# Varying a nanobody against a HicA family toxin

The target is a type II toxin-antitoxin system HicA family toxin from Pleosporales.

Target sequence: MKVNKRSYGTLRAMFPNTPEERRKEVDWDVFVAALGEAGFAARSGGGSMVSFKERAGTGTIIFHKPHPTPKIDPIMLQSMGKRMNKWFRWHRGVFAVVEKGDLD

Starting nanobody, numbered sequentially along the chain: QVQLVESGGGSVQAGGSLRLSCAASGQISSFLQLGWFRQAPGKEREGVAALDTLLGRTYYADSVKGRFTVSLDNAKNTVYLQMNSLKPEDTALYYCAADEWWTPYQLRPESYAYWGQGTQVTVSA

Modelled complex:
């Protein structure tokens, strides 16, 4: 699945292989944008809930926007990775960086 | 059912300005993306400008960057397009569009479920 360079780094940190990746914090808006690049539309579900829907499928998943600071800590990011693996079969190897001319 | 109604179109000479408005009949706060599109005769509908309420970002076609500004007034339930330094190639029917779902593809027509009927903008040389 092809994503831009910023999203690639964010999504691979959900499945970390290095100490730096295991300590990575991610801004909520960066995470939402990365899931969008990976094919998920987003909708507010009330309060801190955000629903993410596959554009090319039927699957949905809900994540909560962190409070009071909209940053996803490394433990939360890795937990999100486990959920994406369970429900969508995501793993570190499914992502690739989009090259100019790969985009529609 | 939500209705979107555009206004503010008209004729102007090149270099002039216009401000388009799009009023929603329902709560505009229920939409996560709001966009302006245009269609010239014989051409496909194209994205012009959009904003999202999920990440608070704005999006512009390269042809309008620096000249057009999209904004939202929640209290008036209205989205605006300020068009400055207008050119003859900006002549088109302009549509307002909205969707409850956010995607990164804000300037693609297929990302939007709700559409207005359009308002004409004509720019004379």
């Amino acid at each position: 699945m092809k994503v831009n360079k910023r999203s690639y780094g964010t999504l691979r940190a959900m499945f970390p292989n290095t100490p730096e990746e295991r300590r990575k914090e991610v801004d909520w808006d960066v995470f939402v944008a990365a899931l969008g690049e990976a094919g998920f539309a987003a909708r507010s579900g009330g309060g801190s809930m955000v629903s993410f829907k596959e554009r090319a499928g039927t699957g949905t998943i809900i994540f909560h926007k962190p409070h009071p600071t909209p940053k996803i800590d490394p433990i939360m990011l890795q937990s999100m990775g486990k959920r994406m693996n369970k429900w969508f079969r995501w793993h570190r190897g499914v992502f690739a960086v989009v090259e100019k001319g790969d985009l529609d | 059912q939500v209705q979107l109604v555009e206004s503010g179109g008209g004729s102007v000479q090149a270099g002039g300005s216009l401000r388009l408005s799009c009023a929603a009949s329902g709560q505009i706060s229920s939409f996560l993306q709001l966009g302006w599109f245009r269609q010239a005769p014989g051409k496909e509908r194209e994205g012009v400008a959009a904003l999202d309420t999920l990440l608070g970002r704005t999006y512009y076609a390269d042809s309008v960057k620096g000249r057009f500004t999209v904004s939202l007034d929640n209290a008036k339930n209205t989205v605006y397009l300020q068009m400055n330094s207008l050119k003859p190639e900006d002549t088109a029917l302009y549509y307002c569009a909205a969707d409850e779902w956010w995607t990164p593809y804000q300037l693609r027509p297929e990302s939007y479920a709700y559409w207005g009927q359009g308002t004409q903008v004509t720019v004379s040389a």

All structures and outcomes here are computed rather than measured, so real binding may differ.

## T103S

T103S seems to diminish predicted affinity sharply. In the starting design, T103 in the binder's CDR3 loop rests against the target's A41. Serine keeps the hydroxyl but lacks the methyl group, and the variant has no reliable binding pose. The loss of that small nonpolar contact may be responsible.

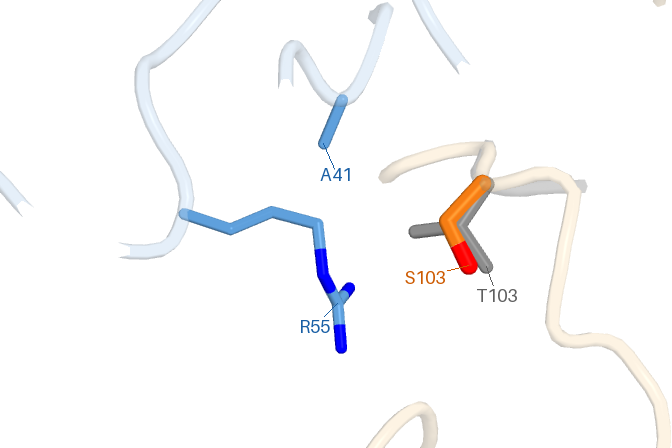
T103S beside target A41 and R55, with the old side chain in gray, the new one in orange and target residues in blue. Dashes in these pictures mark polar contacts in a single prediction; some don't hold up in repeat predictions, and the text doesn't count them.

## T103L

If the binder is given T103L, it is expected to bind about as well as before. Leucine keeps the contact with target A41 and also reaches R55, while the binder's Y105 leaves target R55 to hydrogen-bond with E37. Position 103 apparently has room for a larger side chain and needs no hydroxyl, but the change is not kept.

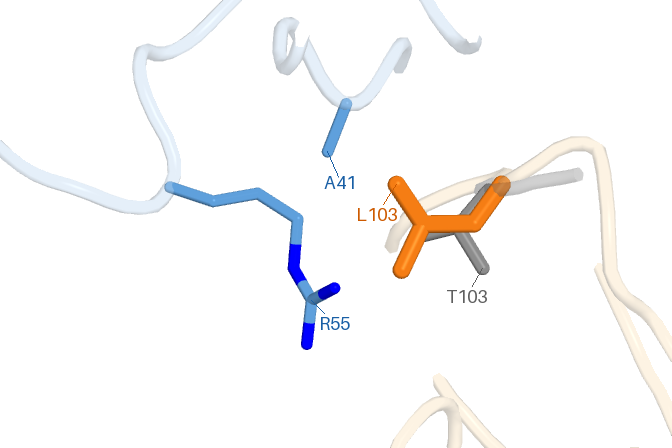
T103L with the target's A41 and R55.

## L54I+Y105V

In this binder, L54I+Y105V greatly reduces predicted binding. L54 in CDR2 only grazes target V32, A42 and S44, while Y105 in CDR3 lies against target R55. With both replaced by β-branched residues, no dependable pose emerges. Either change could be the cause.

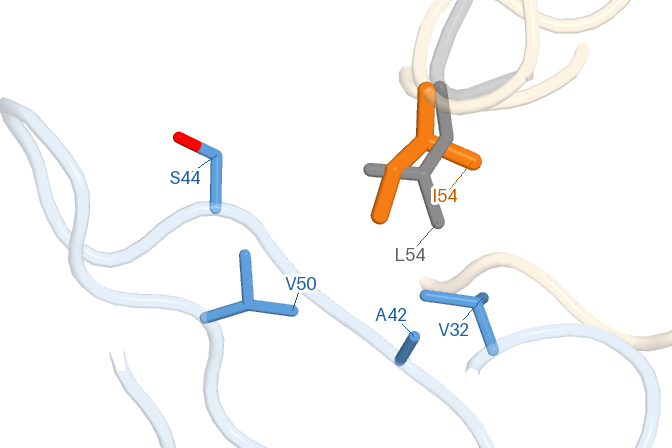
L54I among target V32, A42, S44 and V50.

## L54D

L54D appears to cut modelled affinity severely. The leucine's light contacts with target V32, A42 and S44 give way to a complex too uncertain to interpret. A plausible reason is that aspartate puts a charge beside a partly nonpolar patch, where shedding its water would be costly.

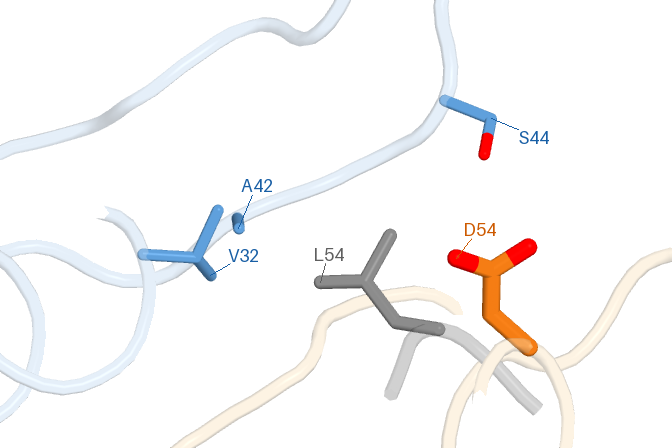
L54D laid onto the earlier design's pose, with target V32, A42 and S44.

## L54Y

Given L54Y, the binder is predicted to bind much as it did. Tyrosine leans on target V32 and hydrogen-bonds to W28, and the binder's P104 picks up target E37. However, binder L55 loses target V32, and binder Y105 loses target R55. These gains and losses may cancel, and the starting sequence remains the best design so far.

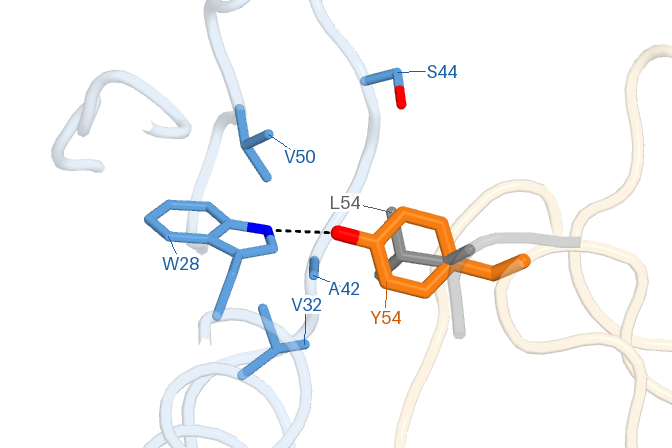
L54Y with target W28, V32, A42, S44 and V50.

## E100I+Y105R

E100I+Y105R makes little difference to computed binding. Binder position 100 skims target A42 and R43 as either glutamate or isoleucine. Arginine at 105 gives up the tyrosine's contact with target R55 and meets D104 at the target's C-terminus, forming a backbone hydrogen bond. The binder's Y59 also touches that terminal residue. Chain ends are often mobile, so such contacts may be worth little. Neither change is kept.

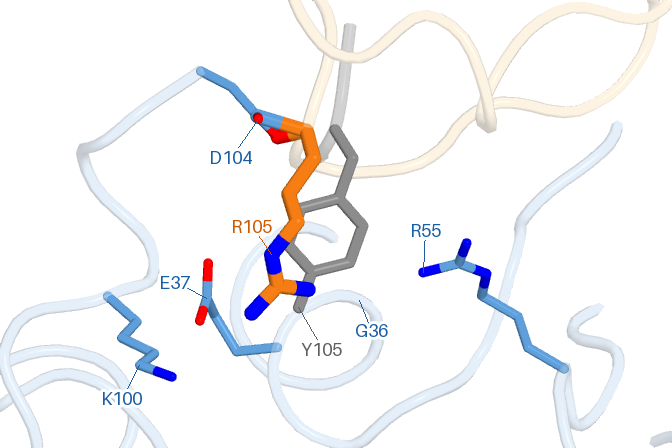
Y105R with the target's G36, E37, R55, K100 and D104.

## W101M

W101M seems to lower predicted affinity drastically. The binder's W101 spreads across the target's strands, covering A41, A42, R43, S51 and K53. With methionine, the binder cannot be placed with confidence. A narrow, flexible chain probably cannot replace the broad, rigid face of the indole ring.

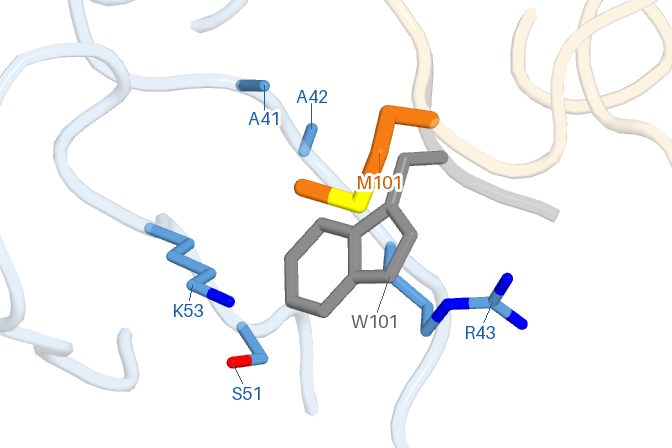
W101M against target A41, A42, R43, S51 and K53.

## E100L+W101F

If the binder receives E100L+W101F, it is expected to bind far worse. Its E100 has only glancing contact with target A42 and R43, whereas W101 covers much of the strand surface, and the variant yields no trustworthy pose. The methionine result makes the missing tryptophan the likelier cause, although E100L may contribute.

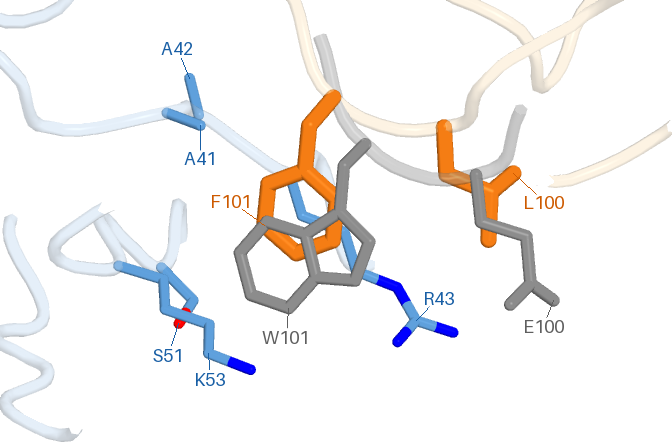
E100L+W101F with target A41, A42, R43, S51 and K53.

## L55F+P104V

In this binder, L55F+P104V boosts predicted binding. Both positions face a target helix. Phenylalanine at 55 sits on target D29 and V32 as leucine did, but offers a wider nonpolar surface. Valine at 104 keeps proline's contact with target G36 and adds E37. A closer fit along the helix may explain the gain, though the credit cannot be divided. Both changes enter the best design so far.

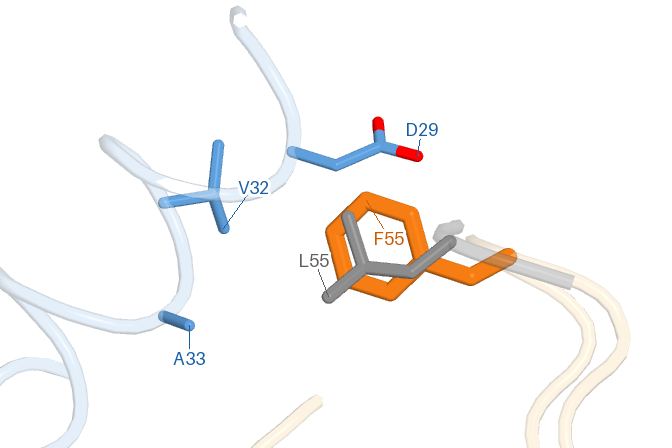
L55F beside target D29, V32 and A33.

## F55Y

F55Y appears to weaken computed affinity greatly. The binder's ring still touches target D29 but no longer reaches V32. Tyrosine differs only by a hydroxyl, so that group's bulk or need for water may draw the ring off the nonpolar valine.

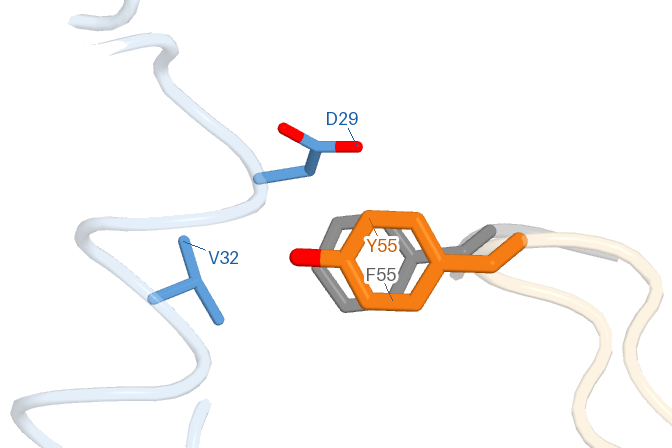
F55Y with target D29 and V32.

## F55H

With F55H, the binder is predicted to hold the target much less well. Phenylalanine lies over target D29 and V32, while the histidine variant has no well-defined pose. Histidine is smaller and more polar, which suggests that an aromatic ring is not enough here unless it is also hydrophobic.

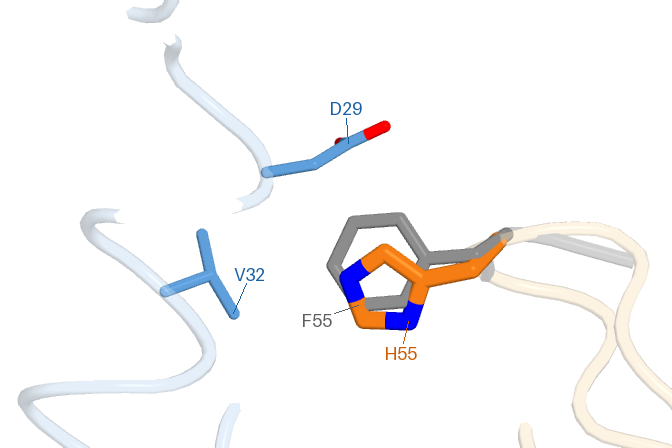
F55H beside target D29 and V32.

## Y105R

Made alone, Y105R improves modelled binding. The tyrosine lay against the target's R55 and L103, whereas arginine forms a salt bridge with E37 on the target helix. This charge pairing seems to outweigh the binder's T103 slipping away from target A41, and the change is carried forward.

When paired with E100I, before L55F+P104V was present, the same arginine reached the target's C-terminus with no predicted benefit. A change can therefore be worth retesting in a different background.

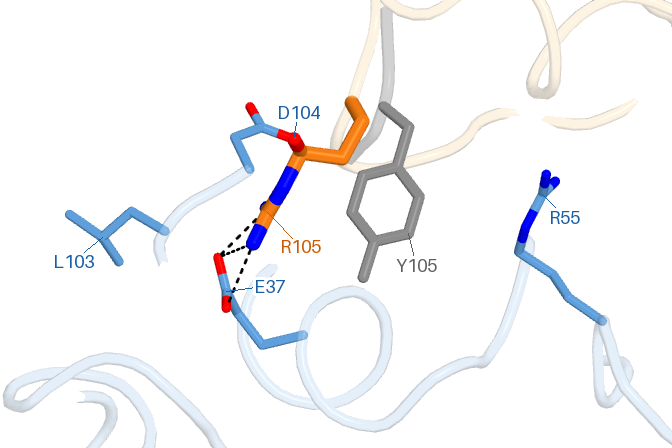
Y105R with the target's E37, R55, L103 and D104.

## T103H

T103H seems to enhance predicted affinity. In the best design so far, threonine only brushes target A41 and R55. Histidine settles against both, and the binder's neighbouring V104 gains target A33. The ring probably fills space that threonine leaves open. Leucine reached A41 and R55 in the starting design without benefit, so ring shape or the altered neighbours may matter as well as reach. H103 is kept.

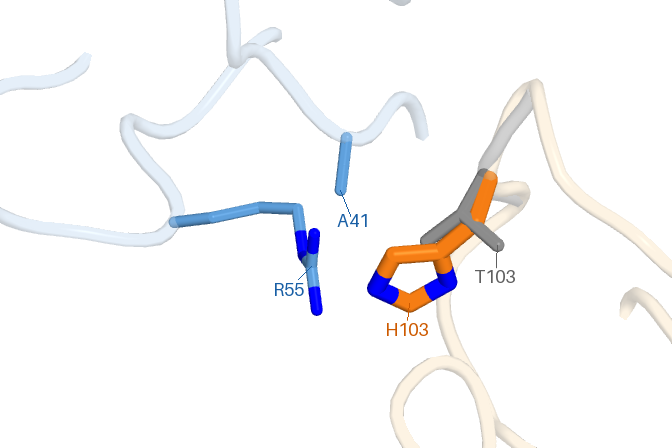
T103H next to target A41 and R55.

## R108H+S111Q

If the binder is given R108H+S111Q, its binding is expected to stay about the same. R108 grazes the target's D102 and L103, while histidine contacts target D104 and hydrogen-bonds to its backbone. Binder S111 has no consistent partner, and glutamine only just reaches target R55. Again, added contacts with the target's tail bring no clear advantage, and the pair is dropped.

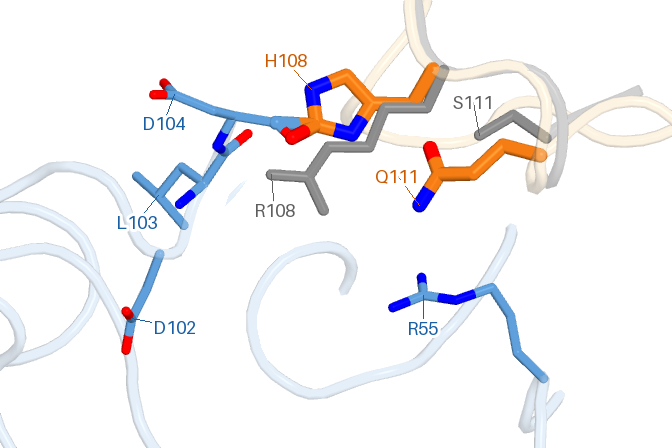
R108H+S111Q with the target's R55, D102, L103 and D104.

## F55W

In this binder, F55W reduces computed binding. Tryptophan preserves the contacts with target D29 and V32, but binder R57 no longer rests on target D29, and binder V104 loses target A33. The larger ring seems to fit at its neighbours' expense, so phenylalanine stays.

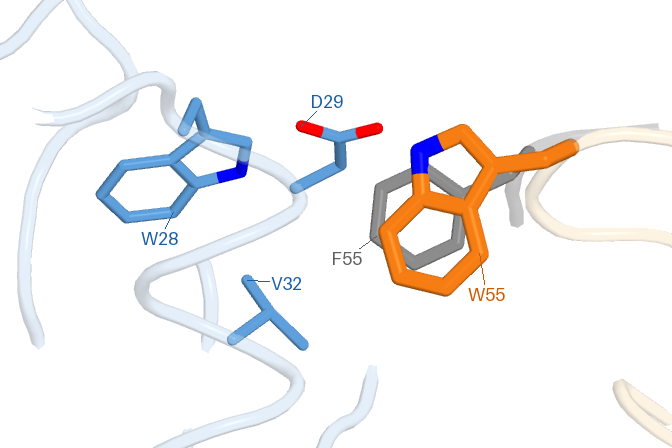
F55W with target W28, D29 and V32.

## L32Q

L32Q appears to raise modelled affinity. L32 in the binder's CDR1 lies along target R43. Glutamine retains that contact and adds a hydrogen bond to the backbone of target S44, which a leucine side chain cannot make. Binder L54 also closes onto target S44 and binder W101 onto target F52, while binder R105 loses a contact with target L103. The new bond may seat the binder more snugly on the strands. Q32 joins the best design so far.

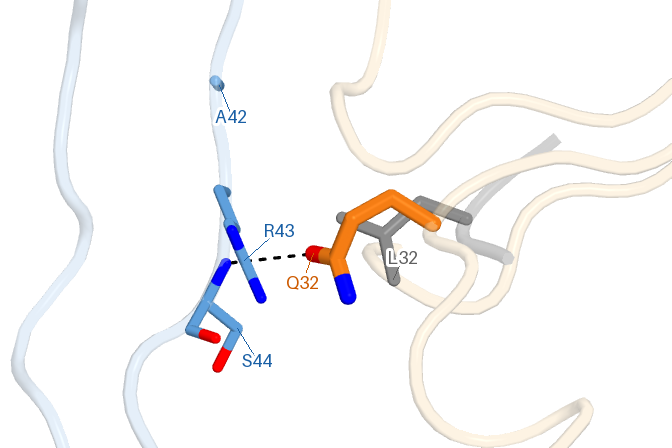
L32Q beside target A42, R43 and S44.

## W102R

Given W102R, the binder is predicted to bind worse. Its W102 presses against target V32 and A42 and makes a backbone-to-backbone hydrogen bond with A42. Arginine keeps the bond but loses the packing, and binder V104 shifts from target A33 to E37. A charged side chain is probably a poor cover for this nonpolar patch between helix and strand.

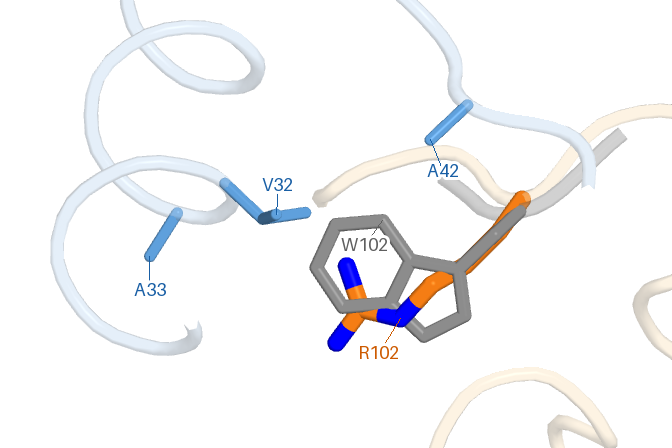
W102R with target V32, A33 and A42.

## F55K+Y59F

F55K+Y59F strongly reduces predicted binding. Lysine forms a salt bridge with target D29 but abandons V32. Meanwhile, binder R57 loses its own salt bridge with D29, and binder V104 loses target A33. The variant thus seems to swap one charge pair for another while giving up nonpolar contact. Binder position 59 has no lasting target contact before or after, making F55K the likelier cause, though it is not tested alone.

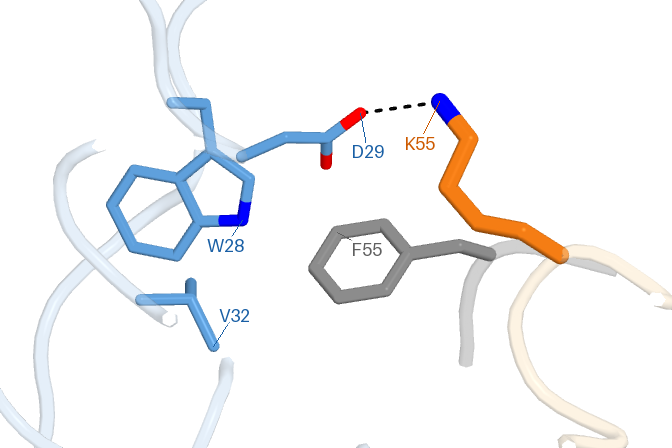
F55K near target W28, D29 and V32.

## W101F+V104T

W101F+V104T seems to diminish computed affinity steeply. The binder's W101 spans target A41, A42, R43, S51, F52 and K53, and its V104 sits on target A33 and G36. The changes shrink the first residue and make the second more polar, leaving no reliable pose. Their effects cannot be separated, but every variant lacking W101 fares similarly. Neither is kept.

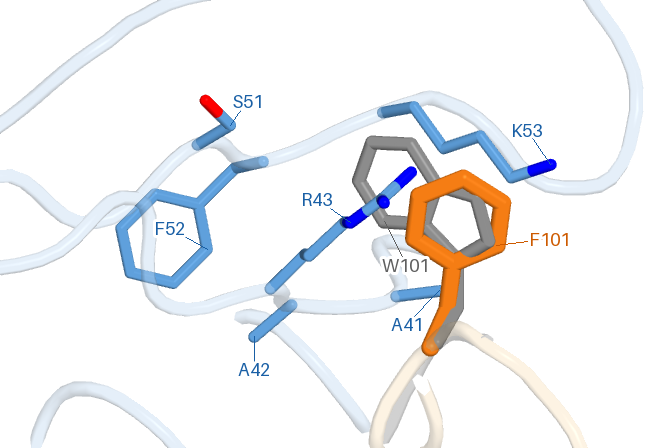
W101F laid onto the earlier design's pose, with target A41, A42, R43, S51, F52 and K53.

## L32Q+L55F+T103H+P104V+Y105R

The best design overall combines these changes and is predicted to bind far better than the starting nanobody, with a confidently modelled interface.

Final sequence: QVQLVESGGGSVQAGGSLRLSCAASGQISSFQQLGWFRQAPGKEREGVAALDTLFGRTYYADSVKGRFTVSLDNAKNTVYLQMNSLKPEDTALYYCAADEWWHVRQLRPESYAYWGQGTQVTVSA

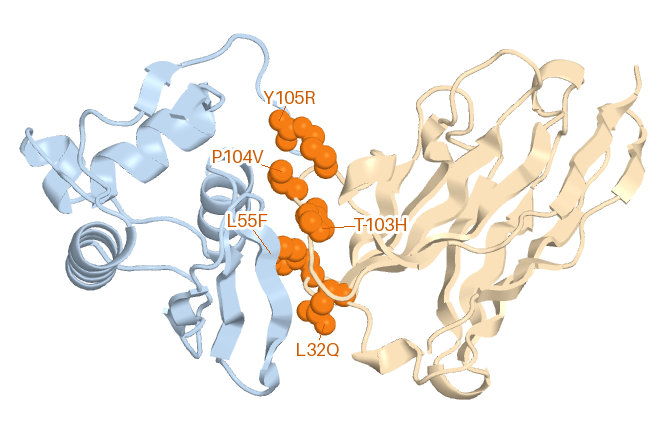
The whole final complex, with the target in pale blue, the binder in pale orange and side chains that differ from the start as orange spheres.

## What this target wants from a binder

The predictions favor an interface built around the binder's CDR3 tryptophans. W101 covers the target's strands, while W102 covers target V32 and A42 and pairs with the backbone of A42. Nearby, they favor glutamine at binder position 32, hydrogen-bonded to the backbone of target S44, and histidine at binder position 103, resting on target R55.

Along the target helix, the preferred binder has phenylalanine at 55 over target D29 and V32, together with valine at 104 against target A33 and G36. Its arginines at 57 and 105 form salt bridges with target D29 and E37, respectively. Binder position 54 accepts leucine or tyrosine, at least in the starting design.

The predictions argue against replacing either tryptophan, putting aspartate at binder position 54, shrinking 103 to serine, or making 55 more polar or bulkier than phenylalanine. They also show little reward for contacts with the target's C-terminal tail, or for a new salt bridge that displaces an existing one.